# Substitutions in a minibinder against glutamine N5-methyltransferase

The target was glutamine N5-methyltransferase from Bifidobacterium pseudolongum.

Target sequence: MKRSSEIVVLKIRDEVPLDHPEEDANSPGRMRTVIGWGPELAEFERVSPHWAHEEVWHRSNGWRVLDPGRAVSCELALVVDPEERVRCVAKVMGVMKRDLDERVSVIGPVEDDKYLPWYGKKVRLNRSKNSVTYIDAKDVIPPDKLDPGADSISVPKAA

Starting binder sequence: MDSVVEFLERIIEFLKREFGPKSRSVRILELILKLYLRNPISVEEVKEILASIDFNGYQFRLSRE

In silico complex, binder last:
């Protein structure tokens, strides 16, 4: 019926090679061999931001344990690093679930034009240990209203 | 580009690599894309067709408007 007000958040860890490479559903033929975020990718982001954001998405968009119905209702996906900083924003066009293990890939493009002001900023998350969680869009400051000097995209909590 | 078109093109390319360009699943998806582009079927009809077909062990869900 309608889009959810939630944003799906994909948490990534420190950089680590995968034991078994897997195909990236968003880039068929390109095998995912590494997951996570690390200093080499951070330096690459400084030099070539768009391609670094694409690499983050490639590492992060699947194959994940998540509820396909909840995720597909979101307009956006965020990828956050272990410091809870935004490393990728993507538009959710749909999801792909594979029957073999019920794992899901989020399908859609990186968005690093309109949402560029969010990149590198902190976002306040729930106290969930799951690698996938959700936040409400009302708790996030839109990119066109975010103070350029802010370190967080989250709406401040009341005192 | 239309979000439905981009989604369909991405999953078509995935299935082409997985099962080949002449597989049943790819042929069905290419037909869905063709019908959507020629405007005899709506976004809602695309969603319903995708939900009703087994794509060789994959399920696809299109995001809502």
């Amino acid at each position: 019926m309608k889009r959810s007000s939630e944003i799906v958040v994909l948490k990534i860890r420190d950089e680590v090679p995968l034991d078994h490479p897997e195909e990236d559903a968003n880039s068929p033929g390109r095998m995912r061999t590494v997951i996570g975020w690390g200093p080499e990718l951070a330096e690459f982001e400084r030099v070539s931001p768009h391609w670094a954001h694409e690499e983050v998405w490639h590492r992060s968009n699947g194959w994940r344990v998540l509820d396909p119905g909840r995720a597909v209702s979101c307009e956006l996906a965020l990828v956050v690093d272990p410091e809870e900083r935004v490393r990728c924003v993507a538009k959710v066009m749909g999801v792909m679930k594979r029957d073999l293990d019920e794992r899901v890939s989020v399908i859609g493009p990186v968005e690093d034009d309109k949402y560029l002001p969010w990149y590198g900023k902190k976002v306040r998350l729930n106290r969930s240990k799951n690698s996938v969680t959700y936040i409400d869009a009302k708790d996030v400051i839109p990119p066109d209203k975010l103070d350029p000097g802010a370190d967080s995209i989250s709406v401040p909590k009341a005192a | 580009m239309d979000s439905v078109v981009e989604f369909l093109e991405r999953i078509i390319e995935f299935l082409k690599r997985e099962f080949g360009p002449k597989s049943r699943s790819v042929r069905i998806l290419e037909l869905i894309l063709k019908l959507y582009l020629r405007n005899p079927i709506s976004v809602e009809e695309v969603k319903e067709i995708l939900a009703s077909i087994d794509f060789n062990g994959y399920q696809f869900r299109l995001s809502r408007e």

All structures and binding outcomes here were computed predictions, not measurements.

Mutant 1. The predicted outcome of R17Y+L62R was a loss of binding. Binder Arg17 had formed a salt bridge with target Glu23, which tyrosine cannot make, while binder Leu62 had only grazed target Val72, Met93 and Gly94. The mutant could not be placed reliably, and neither substitution could be singled out.

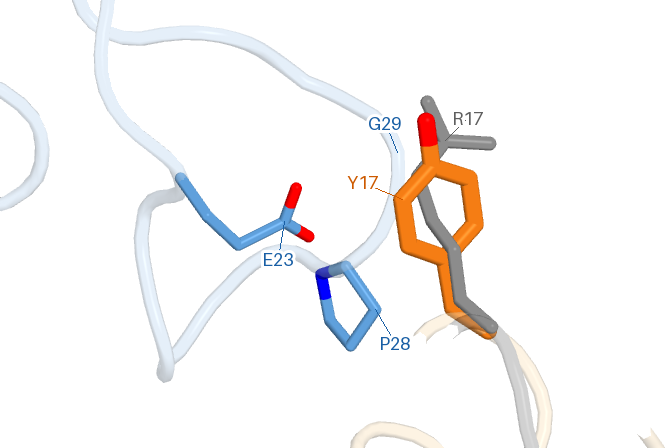
R17Y near target Glu23, Pro28 and Gly29, with the old side chain gray, the new one orange and target residues blue. These views use one predicted model apiece and draw its polar contacts as dashes; only those that persist from model to model count as bonds in the text.

Mutant 2. When F7L+R64Q was introduced into the parent sequence, predicted binding weakened. Phe7, on the binder's first helix, had rested against target Met93, Gly94 and Ile107, and binder Arg64 had contacted target Met1, Lys2 and Arg3. What replaced these contacts was uncertain.

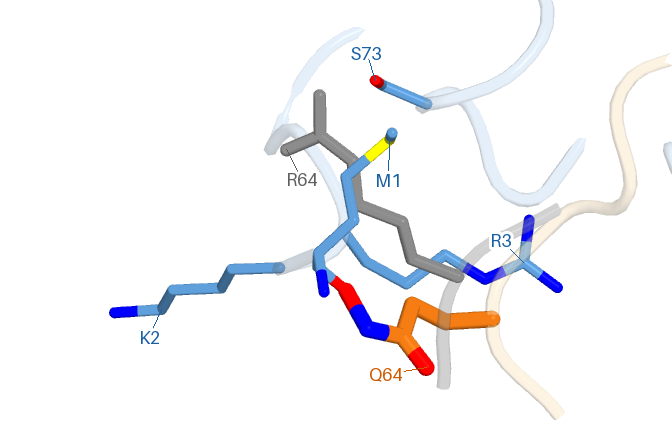
R64Q beside target Met1, Lys2, Arg3 and Ser73.

Mutant 3. The R61D variant was predicted to engage the target far less strongly than the parent sequence did. Binder Arg61 had paired its strand backbone with target Val95 and lain against target Pro68, Val72 and Val95. No dependable pose emerged, but a short, charged aspartate probably covered this nonpolar patch poorly.

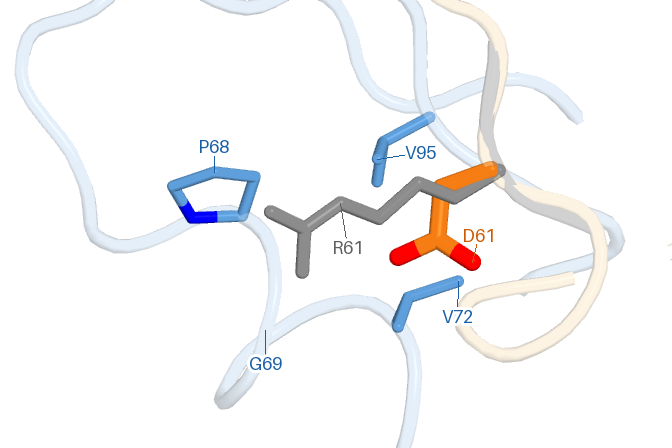
R61D overlaid on the parent pose, near target Pro68, Val72 and Val95.

Mutant 4. In the modelling, G57Y+L62V appeared to compromise binding severely. Binder Gly57 had shared a backbone hydrogen bond with target Asp99. Glycine may have permitted a loop shape that tyrosine disfavors, although the mutant's placement was unresolved and binder Val62 may have contributed.

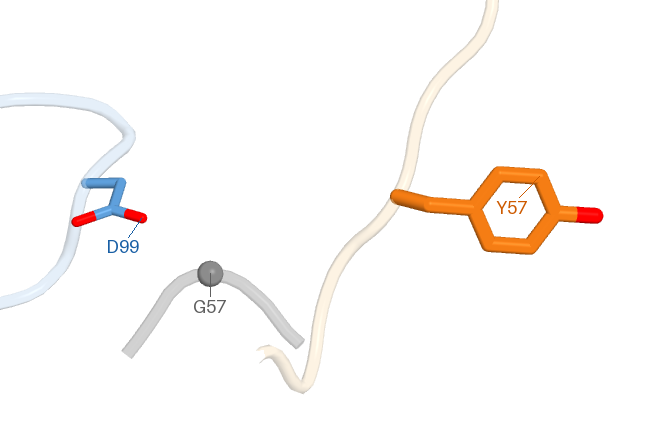
G57Y overlaid on the parent pose, beside target Asp99.

Mutant 5. Against the target, R64H made for a far worse predicted binder. Binder Arg64 had leaned on target Met1 and Lys2, with its backbone hydrogen-bonded to target Arg3. Histidine perhaps lacked the reach for that arrangement, but there was no trustworthy pose to check.

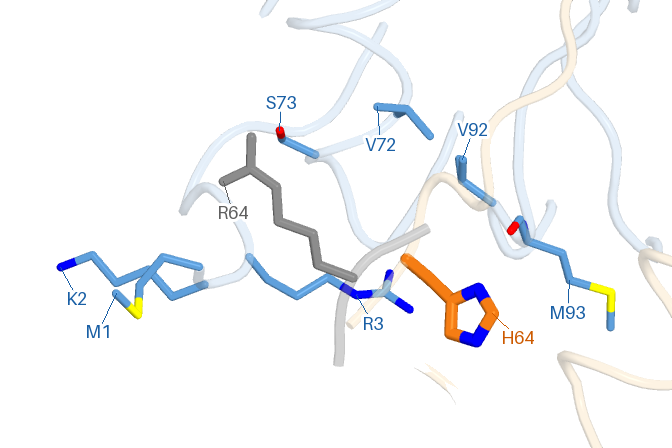
R64H overlaid on the parent pose, near target Met1, Lys2 and Arg3.

Mutant 6. Computed affinity after F7H stood far below that of the parent sequence. The new contacts could not be assigned. A smaller, polar ring plausibly suited the surface of target Met93, Gly94 and Ile107 less well than phenylalanine had.

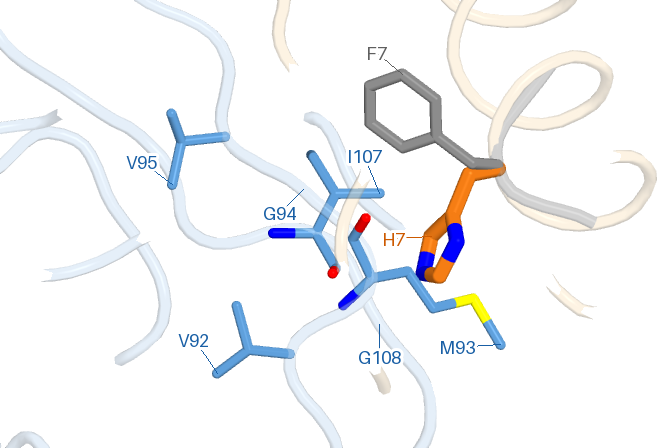
F7H overlaid on the parent pose, near target Met93, Gly94 and Ile107.

Mutant 7. The modelled outcome of E6Q+F7L was a loss of engagement. Binder Glu6 and Phe7 had both touched target Met93, so the substitutions altered the same patch. With the bound arrangement in doubt, their effects could not be separated.

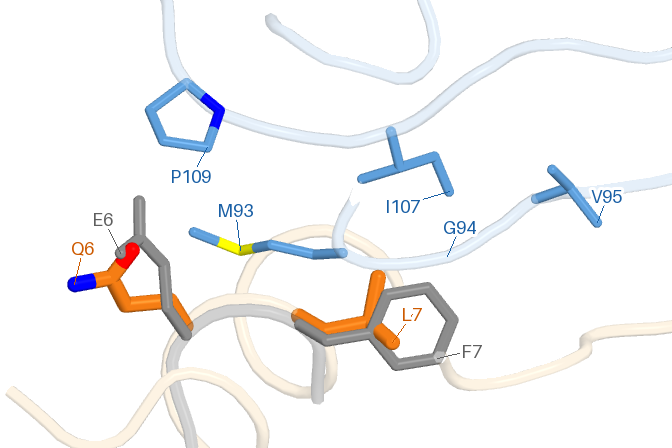
E6Q+F7L near target Met93, Gly94, Ile107 and Pro109.

Mutant 8. When F60Y was introduced, predicted binding weakened. Binder Phe60 had sat against target Met96. Tyrosine adds only a hydroxyl, which may have been hard to accommodate in nonpolar surroundings, though the model did not settle its position.

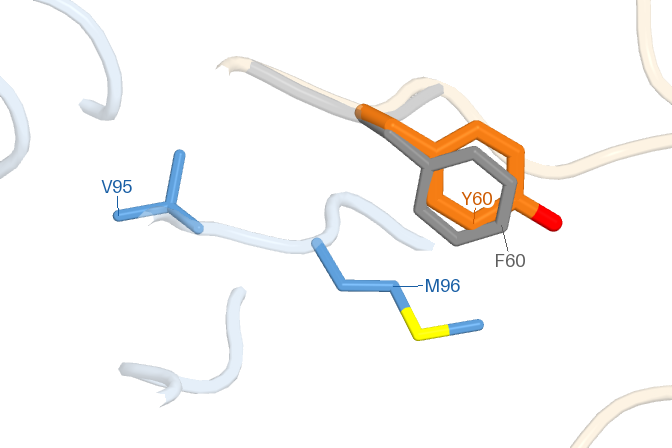
F60Y beside target Val95 and Met96.

Mutant 9. The L62F+R64F variant was computed to engage the target far less strongly than the parent sequence did. Aromatic rings replaced the binder's lightly contacting Leu62 and the arginine that had met the target's N-terminus. No reliable complex was available to explain the drop.

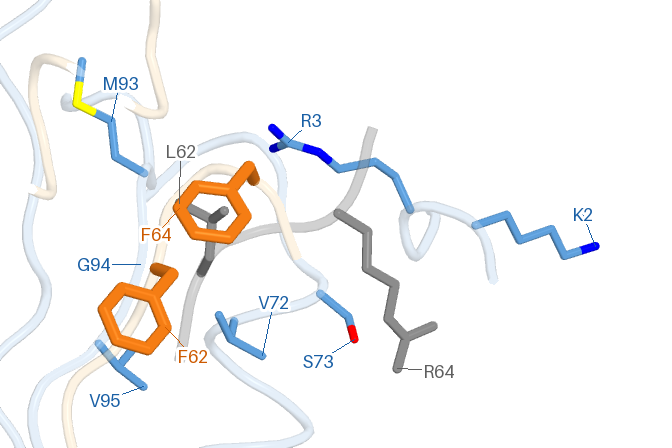
L62F+R64F overlaid on the parent pose, near target Lys2, Arg3, Val72 and Met93.

Mutant 10. In the predictions, S63R appeared to boost binding greatly, and this mutant became the parent sequence. Binder Ser63 had hydrogen-bonded to target Arg3 and the backbones of target Val72 and Val92. Arginine gave up those bonds but kept the backbone pairing with target Met93, lay across target Val72, Cys74, Glu75, Val92 and Met93, and hydrogen-bonded to the Cys74 backbone. This broader fit apparently outweighed both the nearby positive charge of target Arg3 and the loss of binder Arg64's contacts with the target's N-terminus.

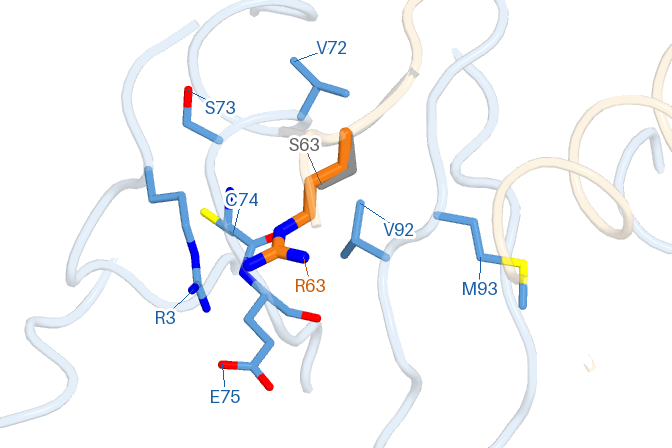
S63R among target Arg3, Val72, Cys74, Glu75, Val92 and Met93.

Mutant 11. F14W+R17L made for a worse predicted binder than the new parent sequence. Binder Trp14 kept phenylalanine's contacts with target Ala25, Pro28 and Met96 but lost target Glu23 and Trp63. Binder Leu17 touched only target Pro28, without the salt bridge to Glu23. Small gains elsewhere, including a backbone hydrogen bond from binder Arg64 to target Val72, seemingly did not compensate.

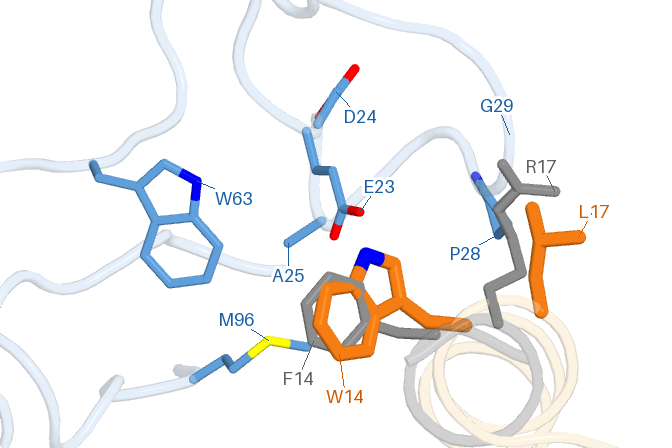
F14W+R17L near target Glu23, Ala25, Pro28, Trp63 and Met96.

Mutant 12. Predicted affinity after F7L alone stood far below that of the parent sequence. Leucine still reached target Met93, Gly94 and Ile107, but binder Ile11 lost contact with target Met96. The larger, flat phenyl ring may have seated the helix in a way that leucine could not.

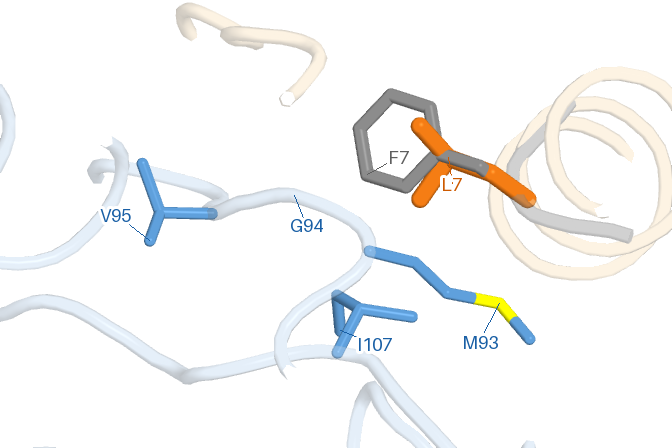
F7L beside target Met93, Gly94, Val95 and Ile107.

Mutant 13. The computed outcome of F60Y+R61M was a large loss of binding. Binder Tyr60 still met target Met96, while binder Met61 kept arginine's contacts and added target Gly69. The contacts did not explain the result, although F60Y had already been unfavorable alone.

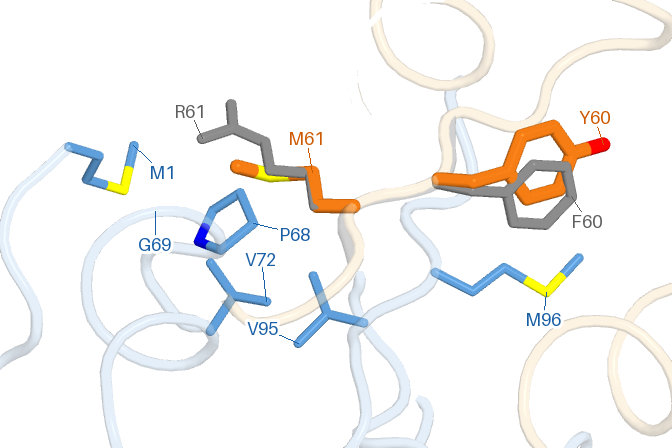
F60Y+R61M near target Pro68, Gly69, Val72, Val95 and Met96.

Mutant 14. When Q59R+L62M was introduced, modelled binding weakened sharply. Binder Arg59 retained the backbone pairing with target Lys97 but lost glutamine's packing against it and the hydrogen bond to target Asp99. Binder Met62 stayed as marginal as leucine, and binder Ser3 and Ile11 lost contact with target Met93 and Met96, respectively. Placing a positive charge near an aspartate had produced no salt bridge.

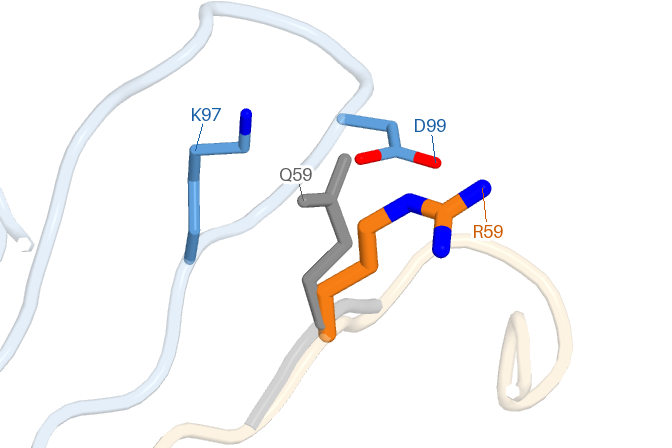
Q59R beside target Lys97 and Asp99.

Mutant 15. The F60W+R63K variant was predicted to engage the target far less strongly than the parent sequence did. Its placement was unreliable. Tryptophan may have crowded target Met96, or lysine may have failed to reproduce binder Arg63's fit around target Cys74.

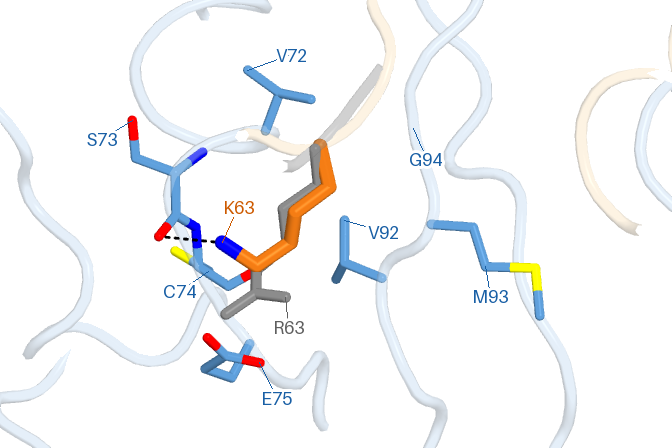
R63K near target Val72, Cys74, Glu75 and Met93.

Mutant 16. By computation, F7W appeared to compromise binding severely. The new contacts were undetermined. Together with the leucine and histidine results, this suggested that the surface at target Met93, Gly94 and Ile107 favored a nonpolar ring of phenylalanine's size.

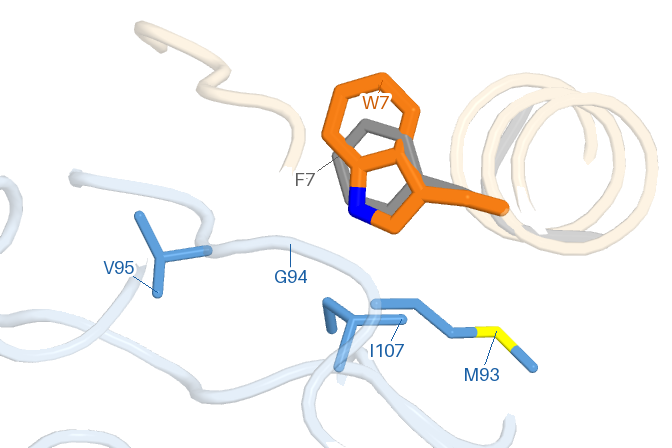
F7W beside target Met93, Gly94, Val95 and Ile107.

Mutant 17. G57V+R63K made for a far worse predicted binder, with no well-defined bound arrangement. Branched valine may have strained the loop where binder Gly57 had bonded to target Asp99, and lysine lacked binder Arg63's broad guanidinium group. Neither substitution was tested alone.

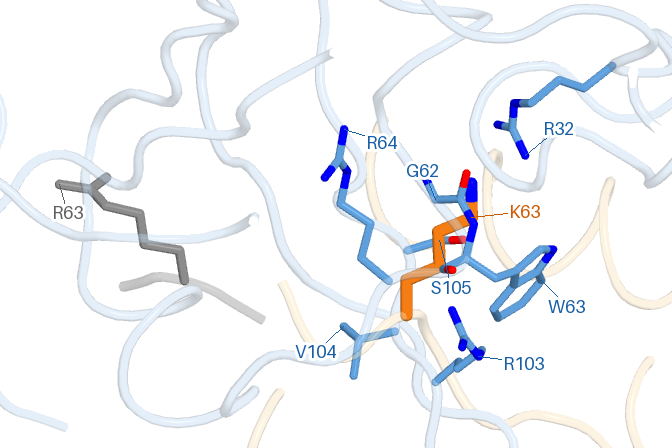
R63K overlaid on the parent pose, with target Arg32, Trp63, Arg64 and Arg103.

Mutant 18. Predicted affinity after R17H+R61Y stood above that of the parent sequence, and both substitutions were carried forward. Binder His17 exchanged the salt bridge to target Glu23 for a hydrogen bond and still touched target Pro28 and Gly29. Binder Tyr61 kept the backbone pairing with target Val95 and covered target Pro68, Val72 and Val95, a nonpolar patch plausibly suited to a ring. Binder Arg10 gained packing against target Gly108 and Pro109, while binder Glu13 and Phe14 lost target Pro28 and Glu23, respectively. Neither substitution could be credited separately.

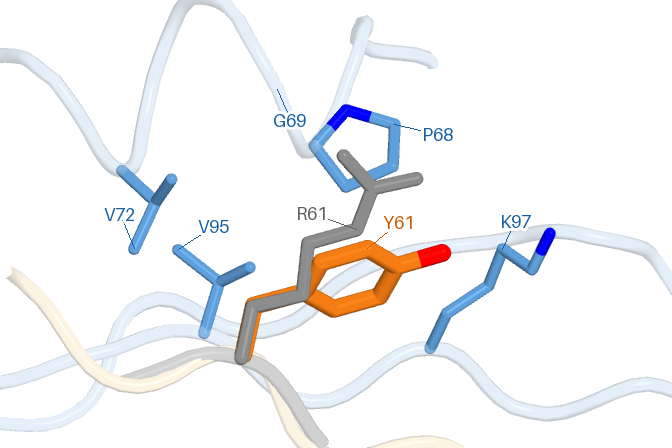
R61Y near target Pro68, Gly69, Val72, Val95 and Lys97.

Mutant 19. The predicted outcome of R10F was essentially no change in binding, and the parent sequence was kept. Binder Arg10 had hydrogen-bonded to target Asn26 and lain along target Ile107, Gly108 and Pro109, whereas phenylalanine met target Met96 and Ile107. The new nonpolar contact may have offset the lost bond and some lost packing elsewhere.

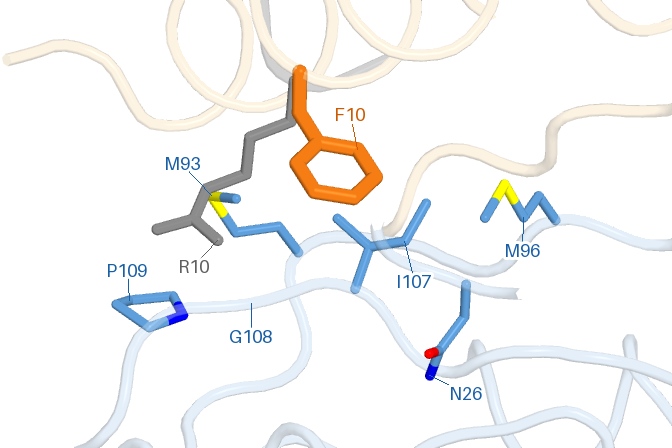
R10F near target Asn26, Met96, Ile107 and Pro109.

The best design carried R17H+R61Y+S63R. It had a confidently modelled interface and was predicted to bind far better than the starting binder.

Final binder sequence: MDSVVEFLERIIEFLKHEFGPKSRSVRILELILKLYLRNPISVEEVKEILASIDFNGYQFYLRRE

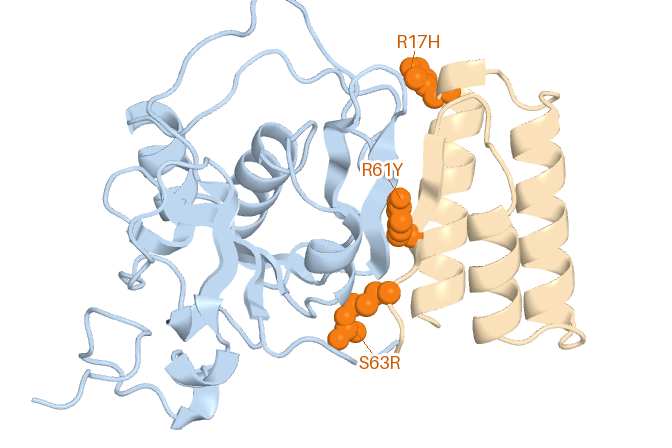
The final complex, with the target pale blue, the binder pale orange and side chains that differ from the start as orange spheres.

Overall, the predictions favored a binder that paired its backbone with target Met93, Val95, Lys97 and Asp99, through binder positions 63, 61, 59 and 57, and laid a helix over the adjoining nonpolar surface. The clearest side-chain preferences were binder Phe7 over target Met93, Gly94 and Ile107, binder Phe60 against target Met96, and a long arginine at binder position 63 reaching target Cys74. Binder Ile11, Phe14 and Tyr58 completed the hydrophobic cluster around target Met96.

Paired substitutions gave less direct support for binder Tyr61 on target Pro68, Val72 and Val95, a hydrogen-bond donor such as binder His17 facing target Glu23, and binder Gly57 and Gln59 beside target Asp99. Binder position 10 accepted arginine or phenylalanine. The predictions disfavored leucine, histidine or tryptophan at binder position 7, tyrosine at 60, aspartate at 61 and, in the starting design, histidine at 64. Every change to binder Leu62 also accompanied a predicted loss, but always alongside another substitution, so its role remained open.